Mutating a minibinder against a Faecalibacterium Spo0A-domain protein

The target was the sporulation initiation factor Spo0A C-terminal domain-containing protein from an unclassified Faecalibacterium.

Target sequence: MDKKNVLLDILRPFGIVSQYAGCAQLIRAVELTLENPDAIQAVHKQIYAVIAKEYGIQPKSVESNIRTVSAVAWATDPVRLKKVAGFSLHGQPSAVEFIEIFSNYMQRKDMKETVHS

Starting binder sequence: DQIDAEIANDARTFRDNMEMAEDIIKELKSSPENRKEAAERLKYMLKVLKFIAEKMKERLEEKAAKQ

The two are predicted to dock like this:
Amino acid sequence: MDKKNVLLDILRPFGIVSQYAGCAQLIRAVELTLENPDAIQAVHKQIYAVIAKEYGIQPKSVESNIRTVSAVAWATDPVRLKKVAGFSLHGQPSAVEFIEIFSNYMQRKDMKETVHS
Amino acid sequence: DQIDAEIANDARTFRDNMEMAEDIIKELKSSPENRKEAAERLKYMLKVLKFIAEKMKERLEEKAAKQ
């Protein structure tokens, strides 16, 4: 399954498109978290620094780009974002929370696909 | 009131993203190697701030219309 295309389809209703650097960096962060779930516990070293090296930018810029995307999502459709999260959000997600929302969503989707149906 | 909660949330979102814009401005001043990228991020952040402000305006107008 192409995780990138699934994530792009989820992000599109929020106006978050692949041309925006934060979109690509969020998707990459979700991929890293799915590969190593413990990475989110050390997000700066295990996620932001890794992506920053790949893009030739600062780790704080990666965090900033992802927070900007979360702001767009929250401002555009907070009800839909709460549904994707599967529980109540009380405000704009932090960059870490935003990554967790989509990594958890992808894990739930993978579990349904691996269950006998 | 649900509309009041949405307006308060939009205001918090706006404030937090203004703080991010201030951080980008500091980066423009301190990191010549990142200046072009930081300028592009600032341009996009200003569009996002405008979008949030427009959403707040819509909600304030909705509240006024219901009163």

All structures and binding outcomes here were computed predictions, with no experiment behind them.

The first step made I24L+V48I, one mutation in each of the binder's two helices. With these present, its hold on the target was predicted to loosen. Both swaps kept a branched hydrophobic side chain, but neither the start nor the variant could be placed reliably on the target, so there were no contacts to explain the loss. The start remained the working design.

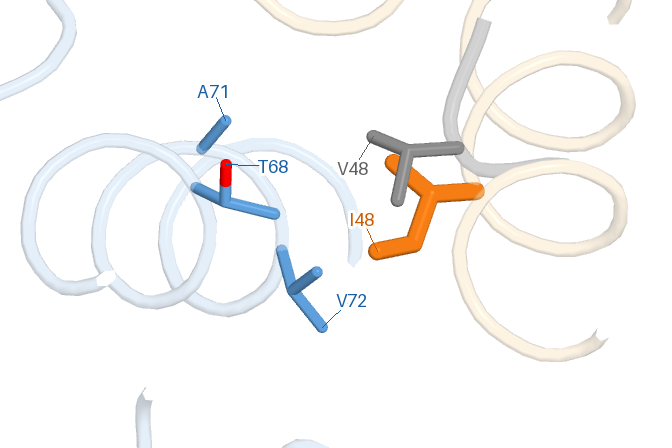
Binder mutation V48I, with the old side chain in gray, the new one in orange, and target residues T68, A71 and V72 in blue. The close-ups each come from a single predicted structure, whose polar contacts are dashed; the text follows the consensus of the predictions, so the two can differ.

Next came E33F+E37D, whose expected effect on affinity was detrimental. The pair put an aromatic ring in place of an acid in the binder's loop and shortened an acid early in its second helix. The binding mode stayed uncertain, leaving the cause open, and both mutations were dropped.

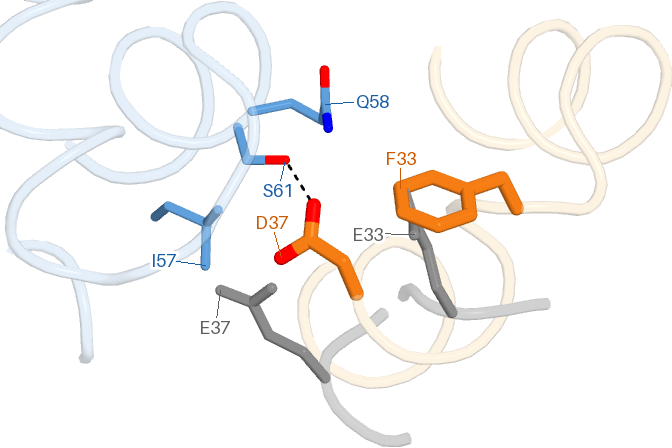
Binder mutations E33F+E37D, shown with target I57, Q58 and S61.

T13D, in the binder's first helix, seemed to hurt predicted binding. It exchanged a small, neutral side chain for a negatively charged one, again without a dependable picture of the complex to interpret. Threonine stayed.

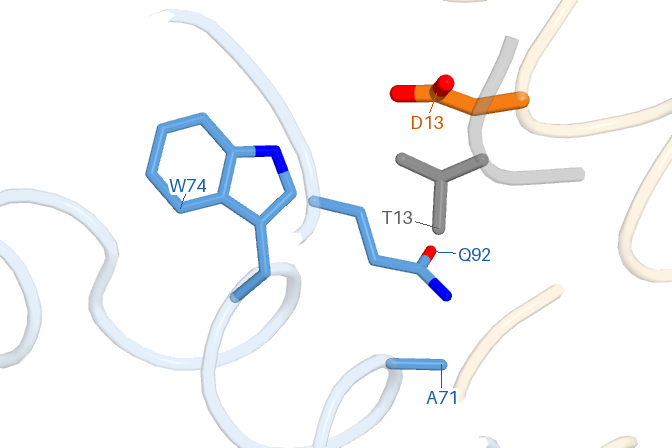
Binder mutation T13D, shown with target A71, W74 and Q92.

With E37H in place, the binder plausibly bound worse, as modelled. An imidazole ring replaced the flexible acid in the second helix, but the binder still found no definite seat on the target, and the starting sequence was retained.

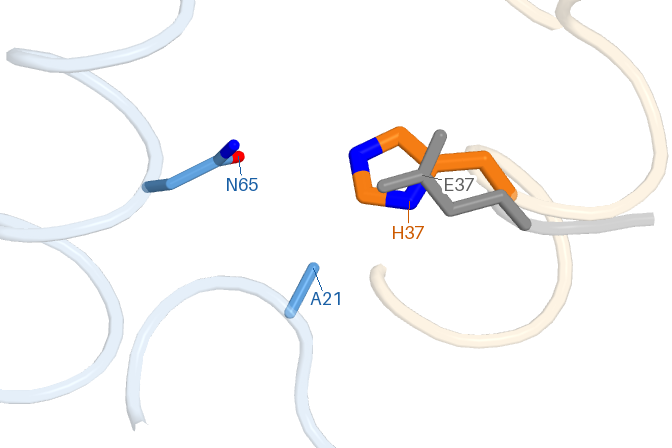
Binder mutation E37H with target A21 and N65, the old binder laid onto the new pose.

A38S, set against the working design, was predicted to bind more strongly. The binder now took up a well-defined position, although the new serine in its second helix made no consistent contact with the target. The added hydroxyl may have acted indirectly, perhaps on the local shape of the helix, but the contacts did not show how. This became the working design.

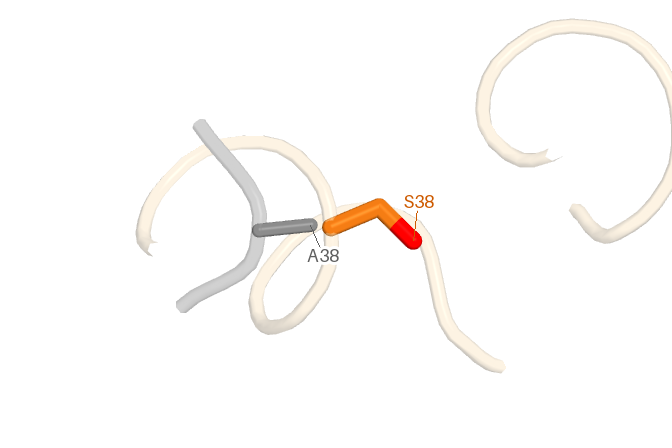
Binder mutation A38S, with no target residue near enough to be drawn.

The model suggested that E37K+F51W left affinity far lower than before. Binder E37 had lain against target I57, Q58 and S61, hydrogen bonding to S61 and the backbone of Q58. Farther along the same helix, binder F51 had covered target V72, A75 and T76. Lysine cannot accept hydrogen bonds as glutamate does, and tryptophan needs more room than phenylalanine, so either could explain why the variant lost its defined position. It was discarded.

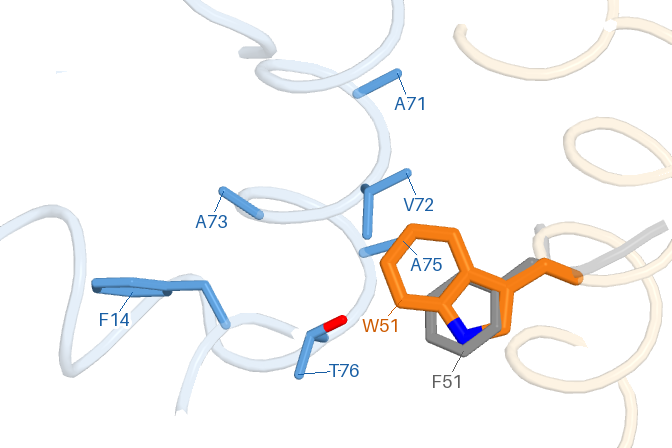
Binder mutation F51W laid onto the earlier design's pose, with target F14, A71, V72, A73, A75 and T76.

With M20S+E37Y present, the binder's hold was expected to loosen greatly. M20, in its first helix, had rested against target S64 and R67, and serine offered much less reach and nonpolar surface. Tyrosine meanwhile removed the carboxylate that had bonded to target Q58 and S61. No reliable complex emerged, the two effects could not be separated, and neither mutation was kept.

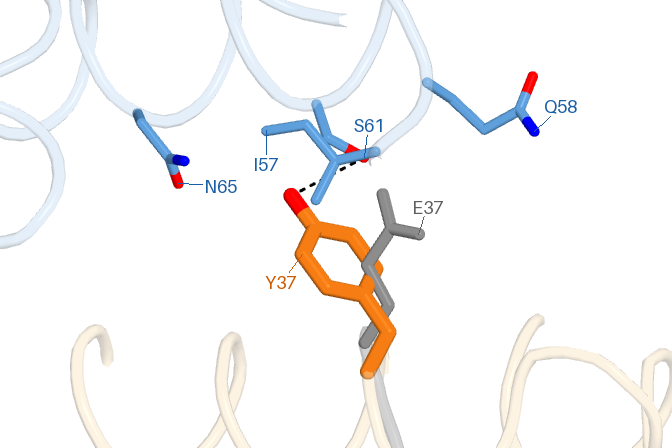
Binder mutation E37Y, shown with target I57, Q58, S61 and N65.

The computed effect of F51T on affinity was detrimental. The binder gave up the ring that had lain across target V72, A75 and T76, and its placement became uncertain. In this working design the arrangement apparently depended on that ring, so phenylalanine stayed.

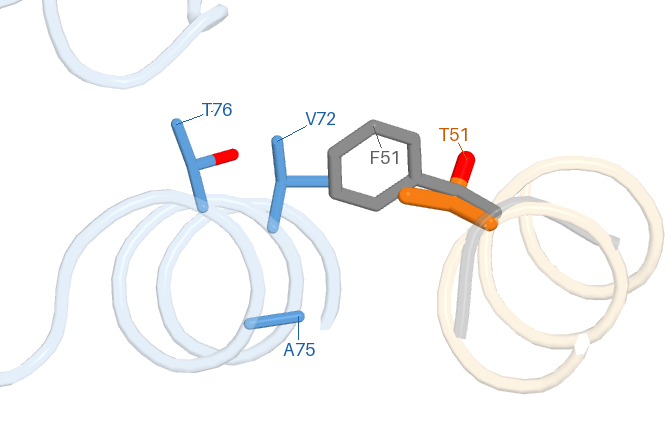
Binder mutation F51T laid onto the earlier design's pose, with target V72, A75 and T76.

D16S+N34G seemed to hurt predicted binding badly. D16, in the binder's first helix, had only grazed target R67, as had N34 in the binder's loop with target Q58. Such light contacts hardly explained the loss of a defined complex. Weaker attraction to the arginine or a floppier loop were possible causes, and the pair was set aside.

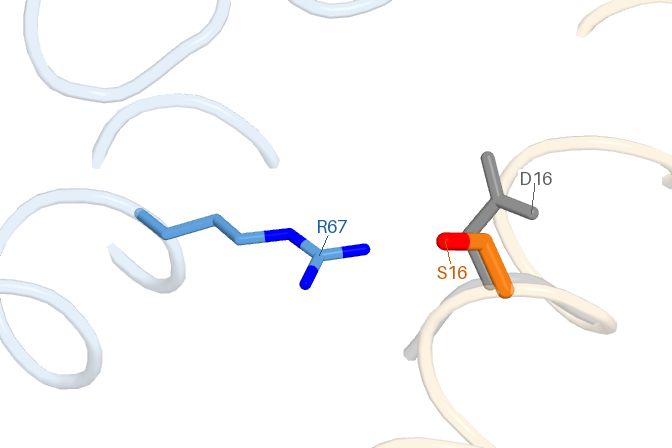
Binder mutation D16S laid onto the earlier design's pose, with target R67.

With K55S+R59M in place, the modelled binder plausibly bound far worse. Both positions lay late in its second helix, where K55 had brushed target A75 and T76, and R59 had brushed target A75 and P78. The variant could not be positioned reliably and was rejected. Removing two positive charges may have mattered, though these marginal contacts gave no clear answer.

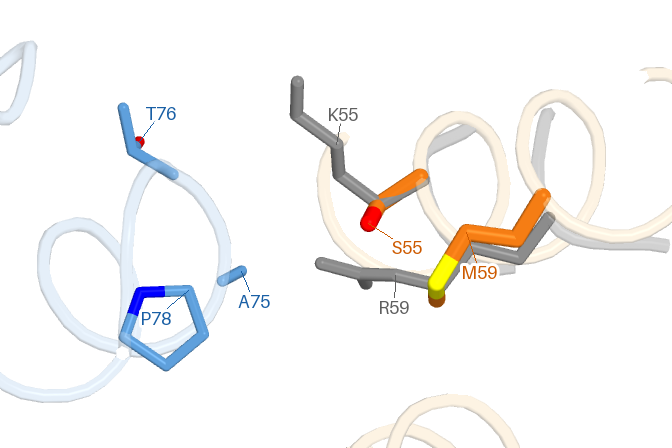
Binder mutations K55S+R59M laid onto the earlier design's pose, with target A75, T76 and P78.

T13D+M20F came out stronger than the working design in predicted binding. Binder T13 had leaned on target Q92, whereas the aspartate hydrogen bonded to target W74, whose indole NH is a natural partner for a carboxylate. Binder F20 kept the methionine's contacts with target S64 and R67 and also reached T68, presumably helped by its broad, flat ring.

The binder shifted as well. Its E40 now met target Y20, its R41 left target S61 to lie against and hydrogen bond to target N65, and its E37 lost the bonds to target Q58 and S61. T13D alone had been unfavorable, but that was before A38S, so neither mutation could be given the credit. Both were carried forward.

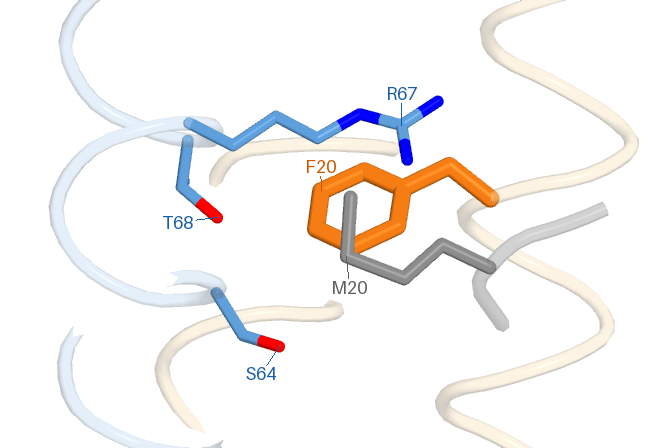
Binder mutation M20F, shown with target S64, R67 and T68.

For R41T, the model suggested much lower affinity than before. The arginine, in the binder's second helix, had stretched to target S64 and N65. Threonine instead touched target Y20 and T68 and hydrogen bonded to that tyrosine. Elsewhere, binder D13 lost its bond to target W74, and binder Y44 lost contact with target T68. The new bond evidently did not make up for this, and arginine was retained.

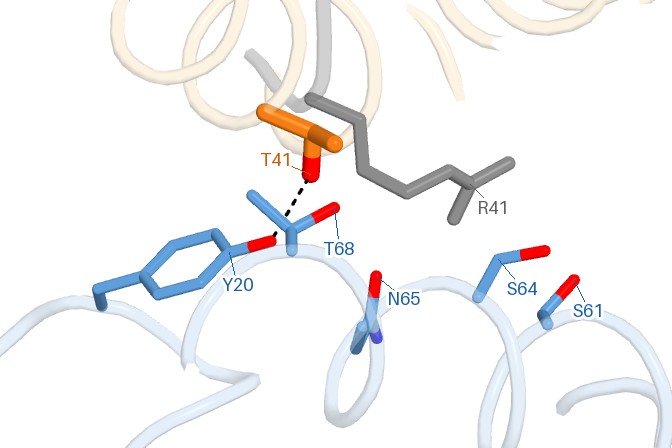
Binder mutation R41T, shown with target Y20, S61, S64, N65 and T68.

Once E40Q+K55N was introduced, the binder's hold was predicted to loosen sharply. Binder E40 had sat against target Y20, while binder K55 had no persistent partner in this arrangement. Both mutations replaced a charge in the second helix with a neutral amide, and the binding mode became unclear. Altered electrostatics or asparagine's poorer fit to a helix might have contributed. Neither was adopted.

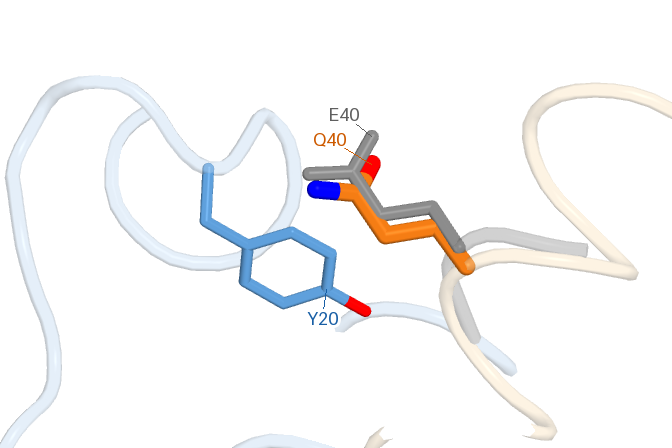
Binder mutation E40Q, shown with target Y20.

The expected effect of R41H on affinity was severely detrimental. Where the binder's arginine had contacted target S64 and bonded to target N65, histidine gave no trustworthy complex, and it was discarded. Together with R41T, this suggested that a polar side chain was not enough here, and that arginine's length, charge or guanidinium group mattered.

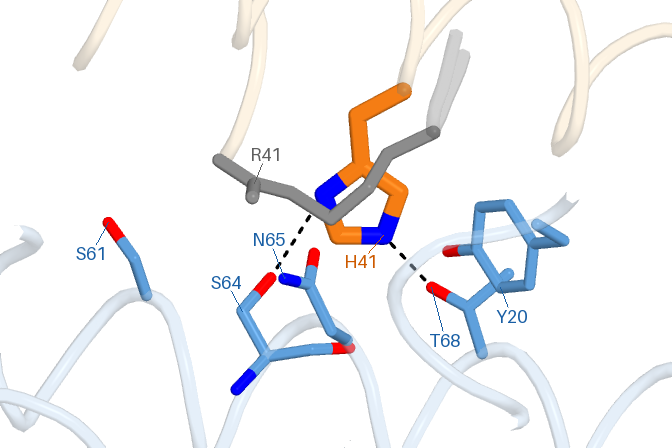
Binder mutation R41H, shown with target Y20, S61, S64, N65 and T68.

F20M+Y44E appeared to do great harm to computed binding. It stripped an aromatic ring from each binder helix: F20 had covered target S64, R67 and T68, and Y44 had nestled among target Y20, T68 and V72. A glutamate would probably be costly to bury on that partly nonpolar surface, though its share could not be isolated. The binder lost its clear placement, and both rings were kept.

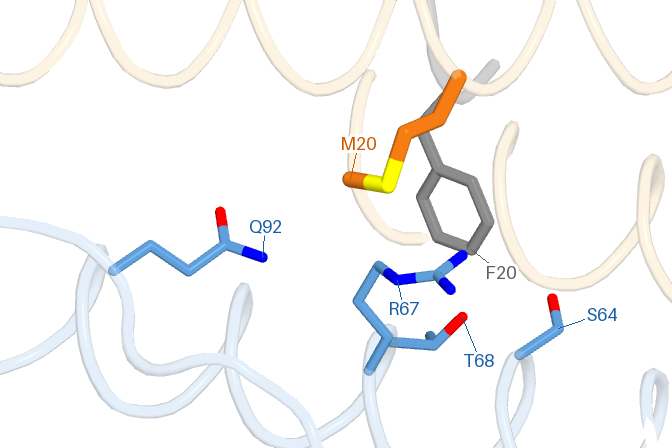
Binder mutation F20M, shown with target S64, R67, T68 and Q92.

Carrying F20Y+V48H, the binder plausibly bound much worse, according to the prediction. Its V48 had fitted against target A71, V72 and A75, a hydrophobic patch likely to suit a larger, polar histidine poorly. The extra hydroxyl at binder position 20 might also have been hard to accommodate beside target S64, R67 and T68. There was no dependable structure to decide between these, and the working design stood.

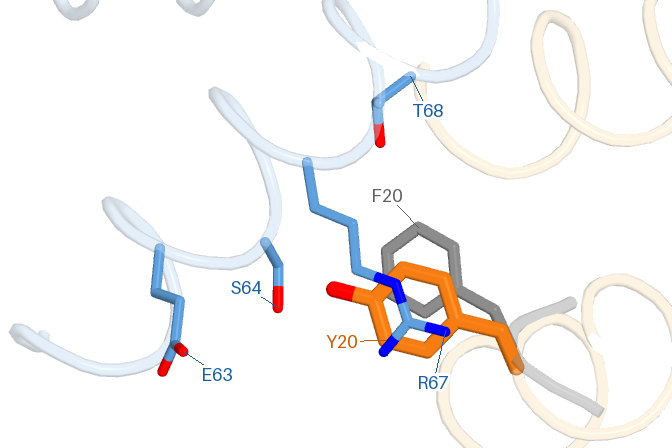
Binder mutation F20Y laid onto the earlier design's pose, with target E63, S64, R67 and T68.

R41E+M45H, compared with the working design, was far weaker in predicted binding. It reversed the charge of the binder residue bonded to target N65, and put a polar ring where binder M45 had lain on target T68 and A71. The complex became ill defined, in keeping with the poor showing of the other arginine replacements, although losing the flexible, greasy methionine could also have counted. The pair was dropped.

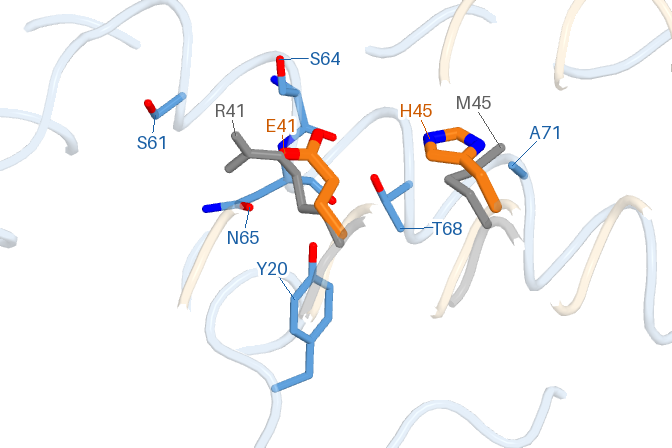
Binder mutations R41E+M45H laid onto the earlier design's pose, with target Y20, S61, S64, N65, T68 and A71.

F51T was then tried on the current working design, and the model suggested that it left affinity higher than before. In the shifted arrangement, binder F51 had touched only target A75. Threonine preserved that contact, and binder K55 gained a hydrogen bond to the backbone of the same alanine. The ring had spanned a wider surface when this mutation was tried earlier; now it was probably dispensable, and a smaller neighbor may have let the lysine approach. The mutation was kept.

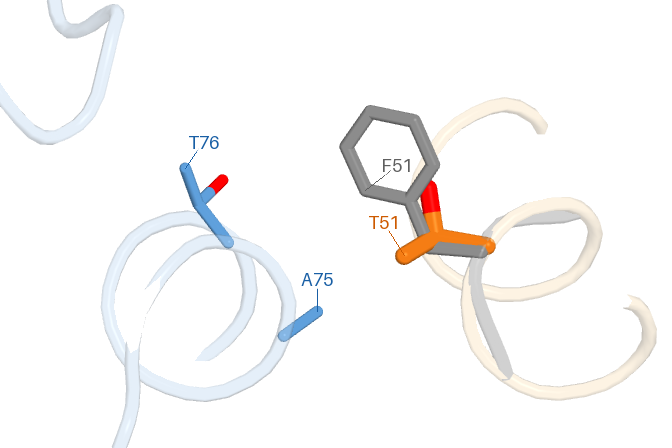
Binder mutation F51T, shown with target A75 and T76.

The best design overall thus carried T13D+M20F+A38S+F51T. It was predicted to bind far better than the start, with a confidently modelled interface.

Final binder sequence: DQIDAEIANDARDFRDNMEFAEDIIKELKSSPENRKESAERLKYMLKVLKTIAEKMKERLEEKAAKQ

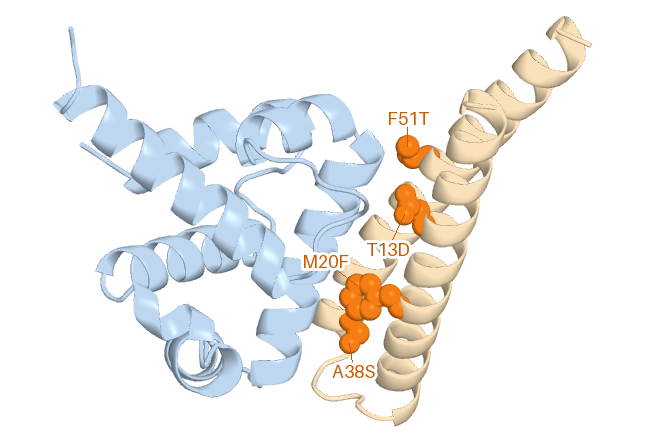
The whole final complex, with the target in pale blue, the binder in pale orange and the side chains that differ from the start as orange spheres.

The predictions favored a binder that covered the target's helical surface from S64 to A75 with aromatic and hydrophobic side chains. Binder F20 lay over target S64, R67 and T68, and binder Y44 over target Y20, T68 and V72. Binder M45 met target T68 and A71, and binder V48 met target A71 and V72. Among the polar positions, the clearest preference was for arginine at binder position 41, bonded to target N65. Further hydrogen bonds ran from binder D13 to target W74, binder N17 to target Q92, binder E37 to target N65, and binder K55 to the backbone of target A75, while binder E40 rested against target Y20. Serine was favored at binder position 38 despite making no lasting contact.

The predictions argued against shorter side chains at binder position 41 and against every replacement tried for binder E37. They also disfavored charged or polar substitutes at binder positions 44, 45 and 48, and the removal of peripheral charges, though that evidence came only from paired mutations. At binder position 51 the preference depended on context: phenylalanine was favored while it spanned target V72, A75 and T76, and the smaller threonine once the binder had shifted and that position met only target A75.